# Nanobody design against a Devosia TIGR02301 family protein

The target is a TIGR02301 family protein from Devosia: MDAMARLFKAMIVMLTLGLSASPAMAIDPLYQREMERLAEIMGSLYFLQPLCKAGNTDWRAQMSDLISLDEPDEDRRQRLAGAFNGGYTAYARFHRACTPAAHEALTRLLAEAERTARDIHTRFAE

Starting nanobody (VHH), numbered sequentially along the chain: QVQLQESGGGLVQAGGSLRLSCAASGSLDGFQNMGWYRQAPGKQREFVAISKEGGTDYAGSVKGRFTISRDNAKNTVYLQMNSLEPEDTAVYYCNVQVGILDYWGQGTQVTVSA

Computed backbone of the complex, before any changes:
Amino acid sequence: MDAMARLFKAMIVMLTLGLSASPAMAIDPLYQREMERLAEIMGSLYFLQPLCKAGNTDWRAQMSDLISLDEPDEDRRQRLAGAFNGGYTAYARFHRACTPAAHEALTRLLAEAERTARDIHTRFAE
Amino acid sequence: QVQLQESGGGLVQAGGSLRLSCAASGSLDGFQNMGWYRQAPGKQREFVAISKEGGTDYAGSVKGRFTISRDNAKNTVYLQMNSLEPEDTAVYYCNVQVGILDYWGQGTQVTVSA
């Protein structure tokens, strides 16, 4: 039995009826997990960078630009937005000043963001 | 869904003051940044002021004359505009950011006559 044939037929019918629901045919791109981690890091940086006065990068705007370039379906968009918000909240909940621990976290997250972005570009850029 | 209701615009003479209000309602879960933008005839929309958890920021052209404030209990942001000049004439738009999502008001006209 070919599940692809059923899913293809369902997608055609939904387009002709104006429905936007997409059945379980949607497959994440290979980089989805890395993109979610990058989104989470950008959310954390969006909080920590102004807290520690460590630059002027607008990490929210950067994430919005990445989402626009990626053109995700709604499920993927929601997961990326949730990761960004989760990253922000993870630090905002418990950090009120730029302690040494906050500054160390900022430094580590910047390095991880660079590695994650490079991994996406090197391994999944086609 | 987030709905924004702006108020407080109008006609005022140069040197005068106006106070704009923007009340947000709906799904406001998450962090919130609230601010104001404006668009003069024939110009691009420009930043005016924003209130974030970490503080406030202003466009250079309004710094010292405009003050942004917010009432979190009412989910309302205010823009106190003093020493108004004819160059401040524009449609003023409220912007509310809930996490990564942006919501925009309908705009309220501010007209400053000489």

All structures here are generated by a model, and the effects on binding are predicted from them, not measured.

## 1. Q32->Y, Q97->E, I100->L

Set against the starting design, the mutant carrying Q32->Y in CDR1 with Q97->E and I100->L in CDR3 is predicted to be a roughly equivalent binder. The starting design, which has no reliable placement on the target, remains the reference.

In the mutant, binder E97 forms a salt bridge with target R60 and hydrogen-bonds to target Y46. Binder L100 lies against target M63, A81 and F84, and its backbone hydrogen-bonds to R60. Binder Y32 finds no lasting partner. The contacts look chemically sensible and do not explain the lack of a gain.

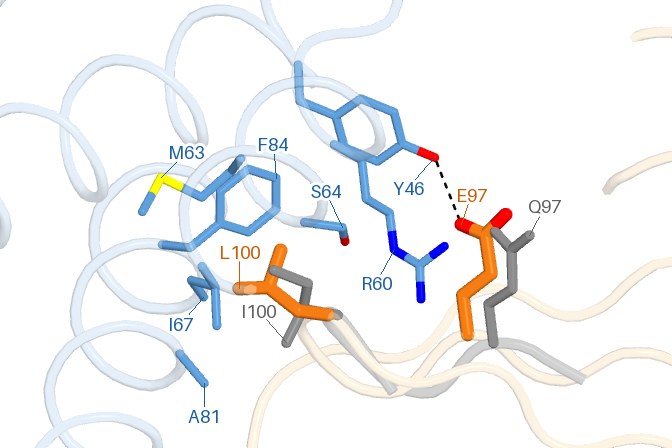
Close-up of I100->L and Q97->E with target Y46, R60, M63, A81 and F84, showing old side chains in gray, new ones in orange and target residues in blue. Each close-up shows one of several predicted models, with close polar atoms joined by dashes; a bond that most other predictions lack is treated as absent in the text.

## 2. F31->V, Q97->D, L101->E

Once F31->V in CDR1 and Q97->D and L101->E in CDR3 are in place, the nanobody is predicted to bind more loosely than the reference. The mutations are dropped.

Together they remove an aromatic ring and add two negative charges. Neither design settles into a dependable pose, so contacts cannot say which change is responsible.

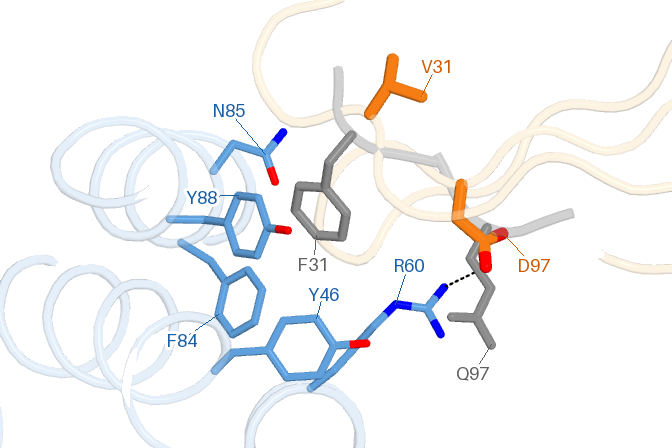
Close-up of F31->V and Q97->D with target Y46, R60, F84, N85 and Y88.

## 3. D102->N

The binder with D102->N in CDR3 underperforms the reference in the prediction, and D102 stays.

Asparagine keeps the shape of aspartate but lacks its charge, which hints that the charge is useful. With both placements uncertain, no particular contact can be blamed.

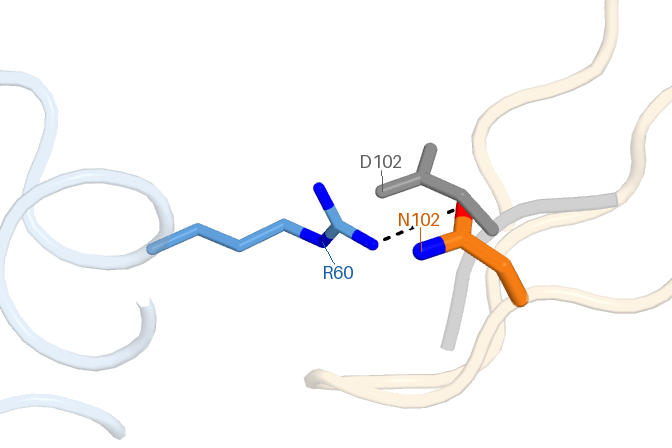
Close-up of D102->N with target R60.

## 4. F31->W, Q97->E, I100->L

With F31->W in CDR1 and Q97->E and I100->L in CDR3, predicted binding comes out stronger than for the reference. This mutant becomes the reference.

The nanobody now takes a defined position on the target's helices. Binder W31 rests against target Y46, F84, N85 and Y88, a largely aromatic patch suited to a flat ring. Binder E97 pairs with the positive charge of target R60. Binder L100 contacts target R60, M63, A81 and F84, and its backbone hydrogen-bonds to target N85. The gain belongs to the three mutations together, since the CDR3 pair gives none alongside Q32->Y in mutant 1.

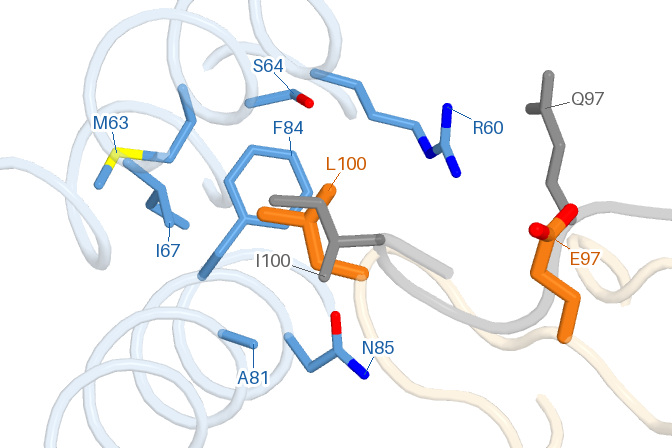
Close-up of I100->L and Q97->E with target R60, M63, A81, F84 and N85.

## 5. L100->N

Compared with the reference, the CDR3 mutant L100->N is predicted to be a much weaker binder. L100 is kept.

The leucine sits against the nonpolar target residues M63, A81 and F84. With asparagine, the model can no longer place the nanobody reliably. The two side chains are similar in size, so the likely problem is a polar amide on a surface that offers it little to hydrogen-bond with.

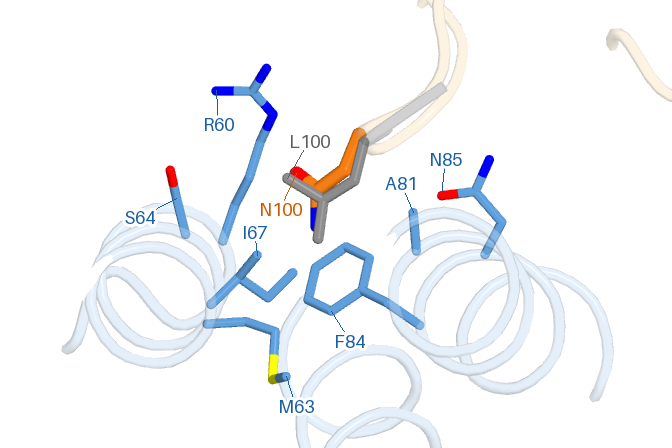
Close-up of L100->N, with the mutant laid onto the earlier design's pose, beside target M63, A81 and F84.

## 6. G99->N

Once G99->N is introduced in CDR3, the nanobody is expected to bind the target more loosely. The reference is unchanged.

Binder G99 hydrogen-bonds to target R60 through its backbone, whereas the mutant has no well-defined pose. Glycine allows tight turns and close approach, so an added side chain may crowd the interface or distort the loop.

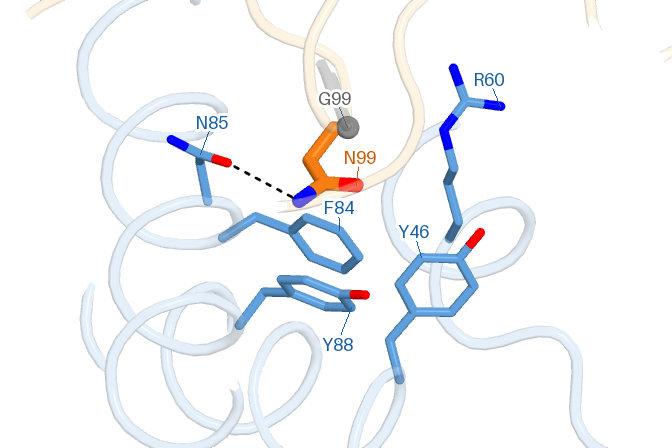
Close-up of G99->N with target Y46, R60, F84, N85 and Y88.

## 7. E97->D

The binder with E97->D in CDR3 is predicted to fall far short of the reference, so E97 stays.

The glutamate forms a salt bridge with target R60, and with aspartate the whole placement becomes uncertain. The charge is the same, but the side chain is one methylene shorter. This suggests that the acid needs glutamate's reach to meet the arginine.

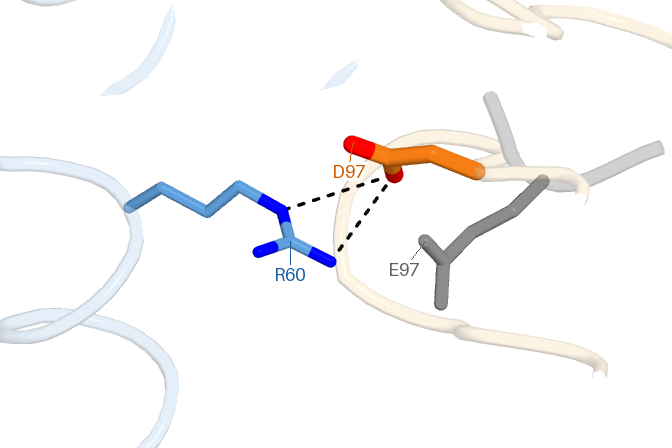
Close-up of E97->D with target R60.

## 8. K52->R

With K52->R in CDR2, computed binding comes out stronger than for the reference. The mutation is carried forward.

The lysine has no persistent contact, while the arginine lies against target P50, and the nanobody shifts on the target. Binder W31 gains a hydrogen bond to target N85, binder N33 gains one to target Y88, and binder E53 also touches Y88. In exchange, the backbones of binder V98 and L100 let go of N85, and binder L101 leaves target A81. Arginine's longer reach and flat tip plausibly give CDR2 a foothold that favors the new pose.

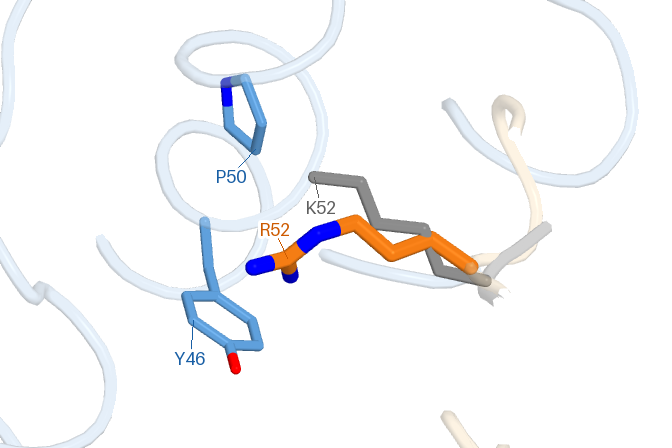
Close-up of K52->R, with the old binder laid onto the new pose, beside target Y46 and P50.

## 9. G55->S

Set against the reference, the CDR2 mutant G55->S is a stronger binder in the model. It becomes the reference.

The glycine makes no steady contact, and the serine only grazes target P50 and L51. Nearby, binder R52 gains a hydrogen bond to target Y46, while binder E53 loses touch with target Y88. The benefit may be indirect: serine is less flexible than glycine and could steady the loop that presents R52.

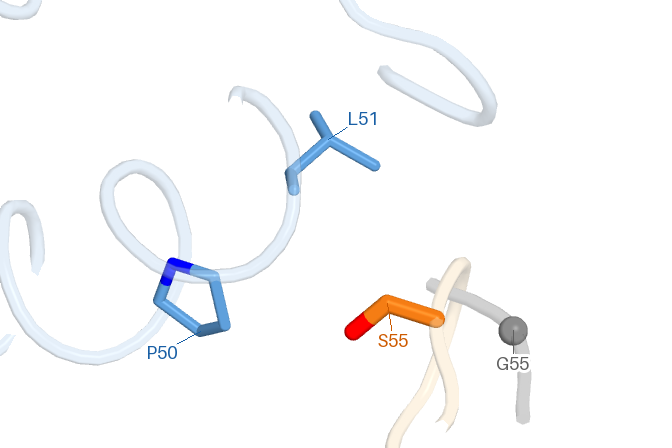
Close-up of G55->S with target P50 and L51.

## 10. W31->F

Once W31->F restores the starting residue in CDR1, the nanobody is predicted to bind more tightly. The reference now carries F31.

Phenylalanine touches the same target residues as tryptophan (Y46, F84, N85 and Y88) but cannot keep the hydrogen bond to N85. The contacts alone do not explain the gain, though the smaller ring may fit this pose more comfortably. Tryptophan is evidently dispensable in the current background.

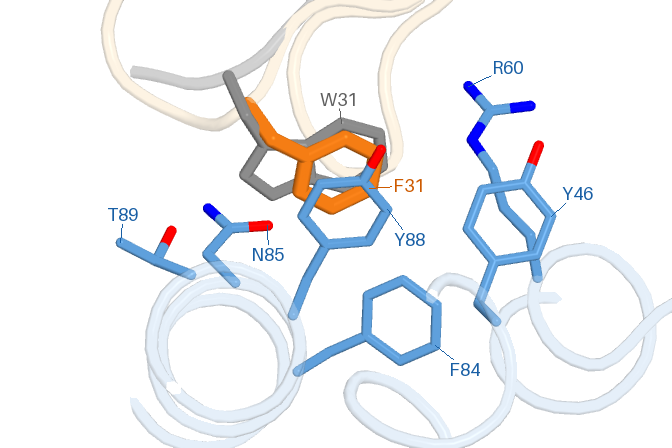
Close-up of W31->F with target Y46, F84, N85 and Y88.

## 11. R52->D

The binder with R52->D in CDR2 underperforms the reference by a wide predicted margin. R52 is retained.

The arginine hydrogen-bonds to target Y46 and rests on target P50, while the short, acidic aspartate holds on to nothing. The pose shifts: binder N33 loses its hydrogen bond to target Y88, and binder E97 loses its hydrogen bond to Y46 and its packing against target R60. The CDR3 contacts with target N85 and A81 that vanished in mutant 8 return without making up the loss. This supports the idea that R52 holds the more favorable pose.

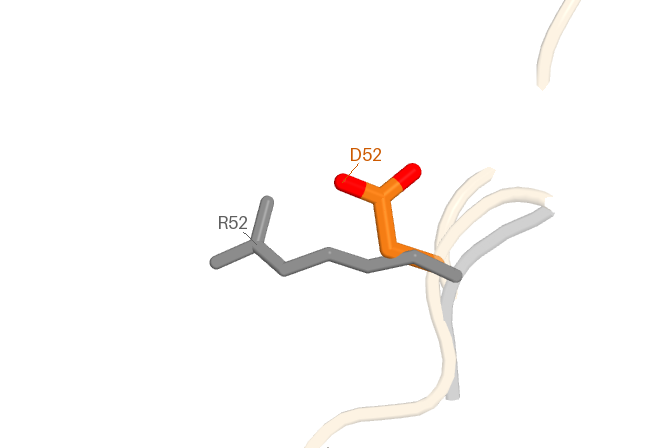
Close-up of R52->D, with the old binder laid onto the new pose and no target residue near enough to be drawn.

## 12. T56->R, E97->D, L101->M

With T56->R in CDR2 and E97->D and L101->M in CDR3, predicted binding comes out far weaker than for the reference. None is kept.

In the reference, binder T56 has no regular partner, E97 engages target Y46 and R60, and the L101 backbone hydrogen-bonds to R60. The mutant cannot be positioned with confidence. E97->D is the likeliest cause, given its effect alone in mutant 7, but the other mutations are not tested separately.

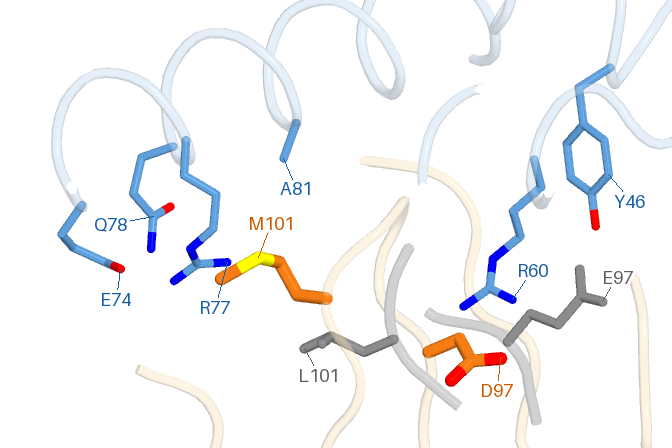
Close-up of E97->D and L101->M with target Y46, R60, R77 and A81.

## 13. D102->T

Next to the reference, the CDR3 mutant D102->T is predicted to be a far weaker binder. D102 stays.

Like binder E97, the aspartate forms a salt bridge with target R60. Neutral threonine cannot do so, and the mutant lacks a trustworthy pose. Together with D102->N in mutant 3, this points to a need for negative charge here, beyond a small polar side chain.

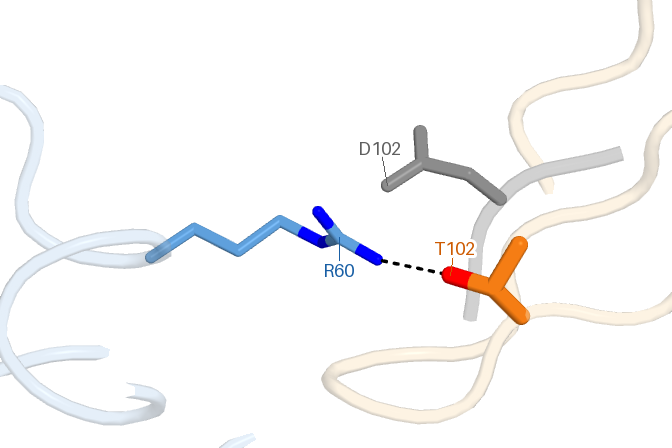
Close-up of D102->T with target R60.

## 14. R52->K, E53->I, E97->Q

Once R52->K and E53->I in CDR2 are combined with E97->Q in CDR3, the nanobody is expected to bind much more loosely. The reference stands.

Binder K52 only brushes target Y46, without arginine's hydrogen bond or its contact with target P50. Binder I53 lies against target Y88, whereas E53 lies against target F47. Binder Q97 still touches target R60 but loses the salt bridge and the hydrogen bond to Y46. The losses at positions 52 and 97 agree with earlier mutants, although the shares of the three mutations are unknown.

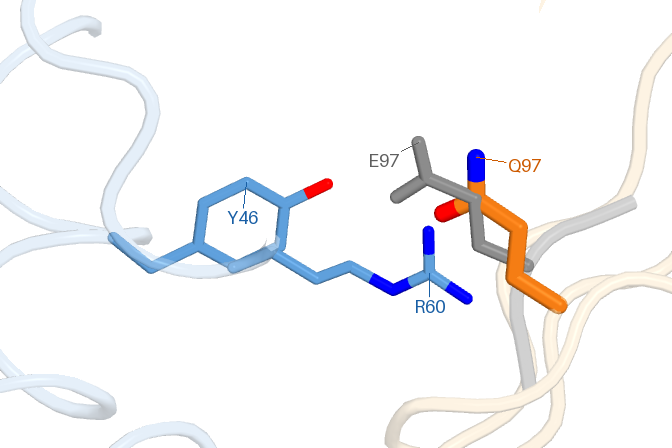
Close-up of E97->Q with target Y46 and R60.

## 15. F31->I, S55->V, T56->S

The binder with F31->I in CDR1 and S55->V and T56->S in CDR2 is predicted to trail the reference by a long way. The mutations are discarded.

Binder I31 keeps none of the ring's contacts with target Y46, F84, N85 and Y88. Binder V55 sits against target L51 more fully than serine does, and binder Q32 gains a hydrogen bond to N85. Binder position 56 stays out of steady contact. Losing the aromatic ring is the most plausible cause, though this mutant does not isolate it.

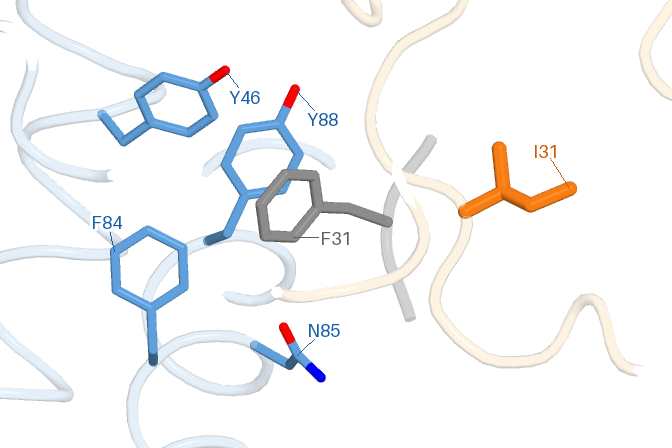
Close-up of F31->I with target Y46, F84, N85 and Y88.

## 16. L100->P

With L100->P in CDR3, modelled binding comes out far weaker than for the reference. L100 is kept.

Proline still touches target M63, A81 and F84 and adds I67, but its backbone hydrogen bond goes to target S64 in place of R60. As the pose shifts, binder L101 meets target R77 and A81, and binder D102 hydrogen-bonds to S64. Meanwhile binder F31 leaves target N85, and binder N33 and R52 lose their hydrogen bonds to target Y88 and Y46. Proline's rigid ring probably reshapes CDR3, gaining local contacts at the expense of the other loops.

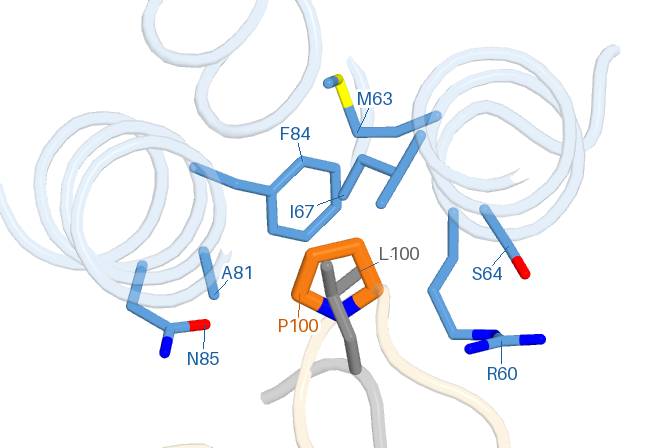
Close-up of L100->P with target R60, M63, S64, I67, A81 and F84.

## Final design

The best design overall is mutant 10, which differs from the start by K52->R, G55->S, Q97->E and I100->L. It is predicted to bind far better than the starting nanobody, with a confidently modelled interface.

Final sequence: QVQLQESGGGLVQAGGSLRLSCAASGSLDGFQNMGWYRQAPGKQREFVAISREGSTDYAGSVKGRFTISRDNAKNTVYLQMNSLEPEDTAVYYCNVEVGLLDYWGQGTQVTVSA

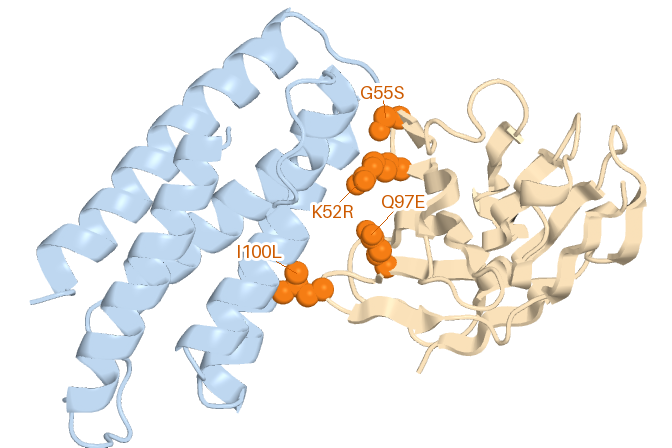
The whole final complex, with the target in pale blue, the binder in pale orange and the side chains that differ from the start as orange spheres.

## What the target wants from a binder

The predictions favor an acidic CDR3 gathered around target R60. Binder position 97 needs both the charge and the length of glutamate, and position 102 does best with aspartate. The backbone of binder G99, L100 and L101 also hydrogen-bonds to this arginine. Leucine at 100 supplies the nonpolar side chain that suits target M63, A81 and F84.

In CDR1, they favor an aromatic ring at 31, preferably phenylalanine, against target Y46, F84, N85 and Y88, with binder N33 hydrogen-bonding to Y88. In CDR2, they favor arginine at 52 to reach target Y46 and P50, and serine over glycine at 55. Binder E53 rests on target F47 but is never changed on its own.

The predictions disfavor shortening or neutralizing the CDR3 acids, asparagine at 99 or 100, proline at 100, and lysine or aspartate at 52. Aliphatic residues at 31 also look unfavorable, although they appear only alongside other mutations.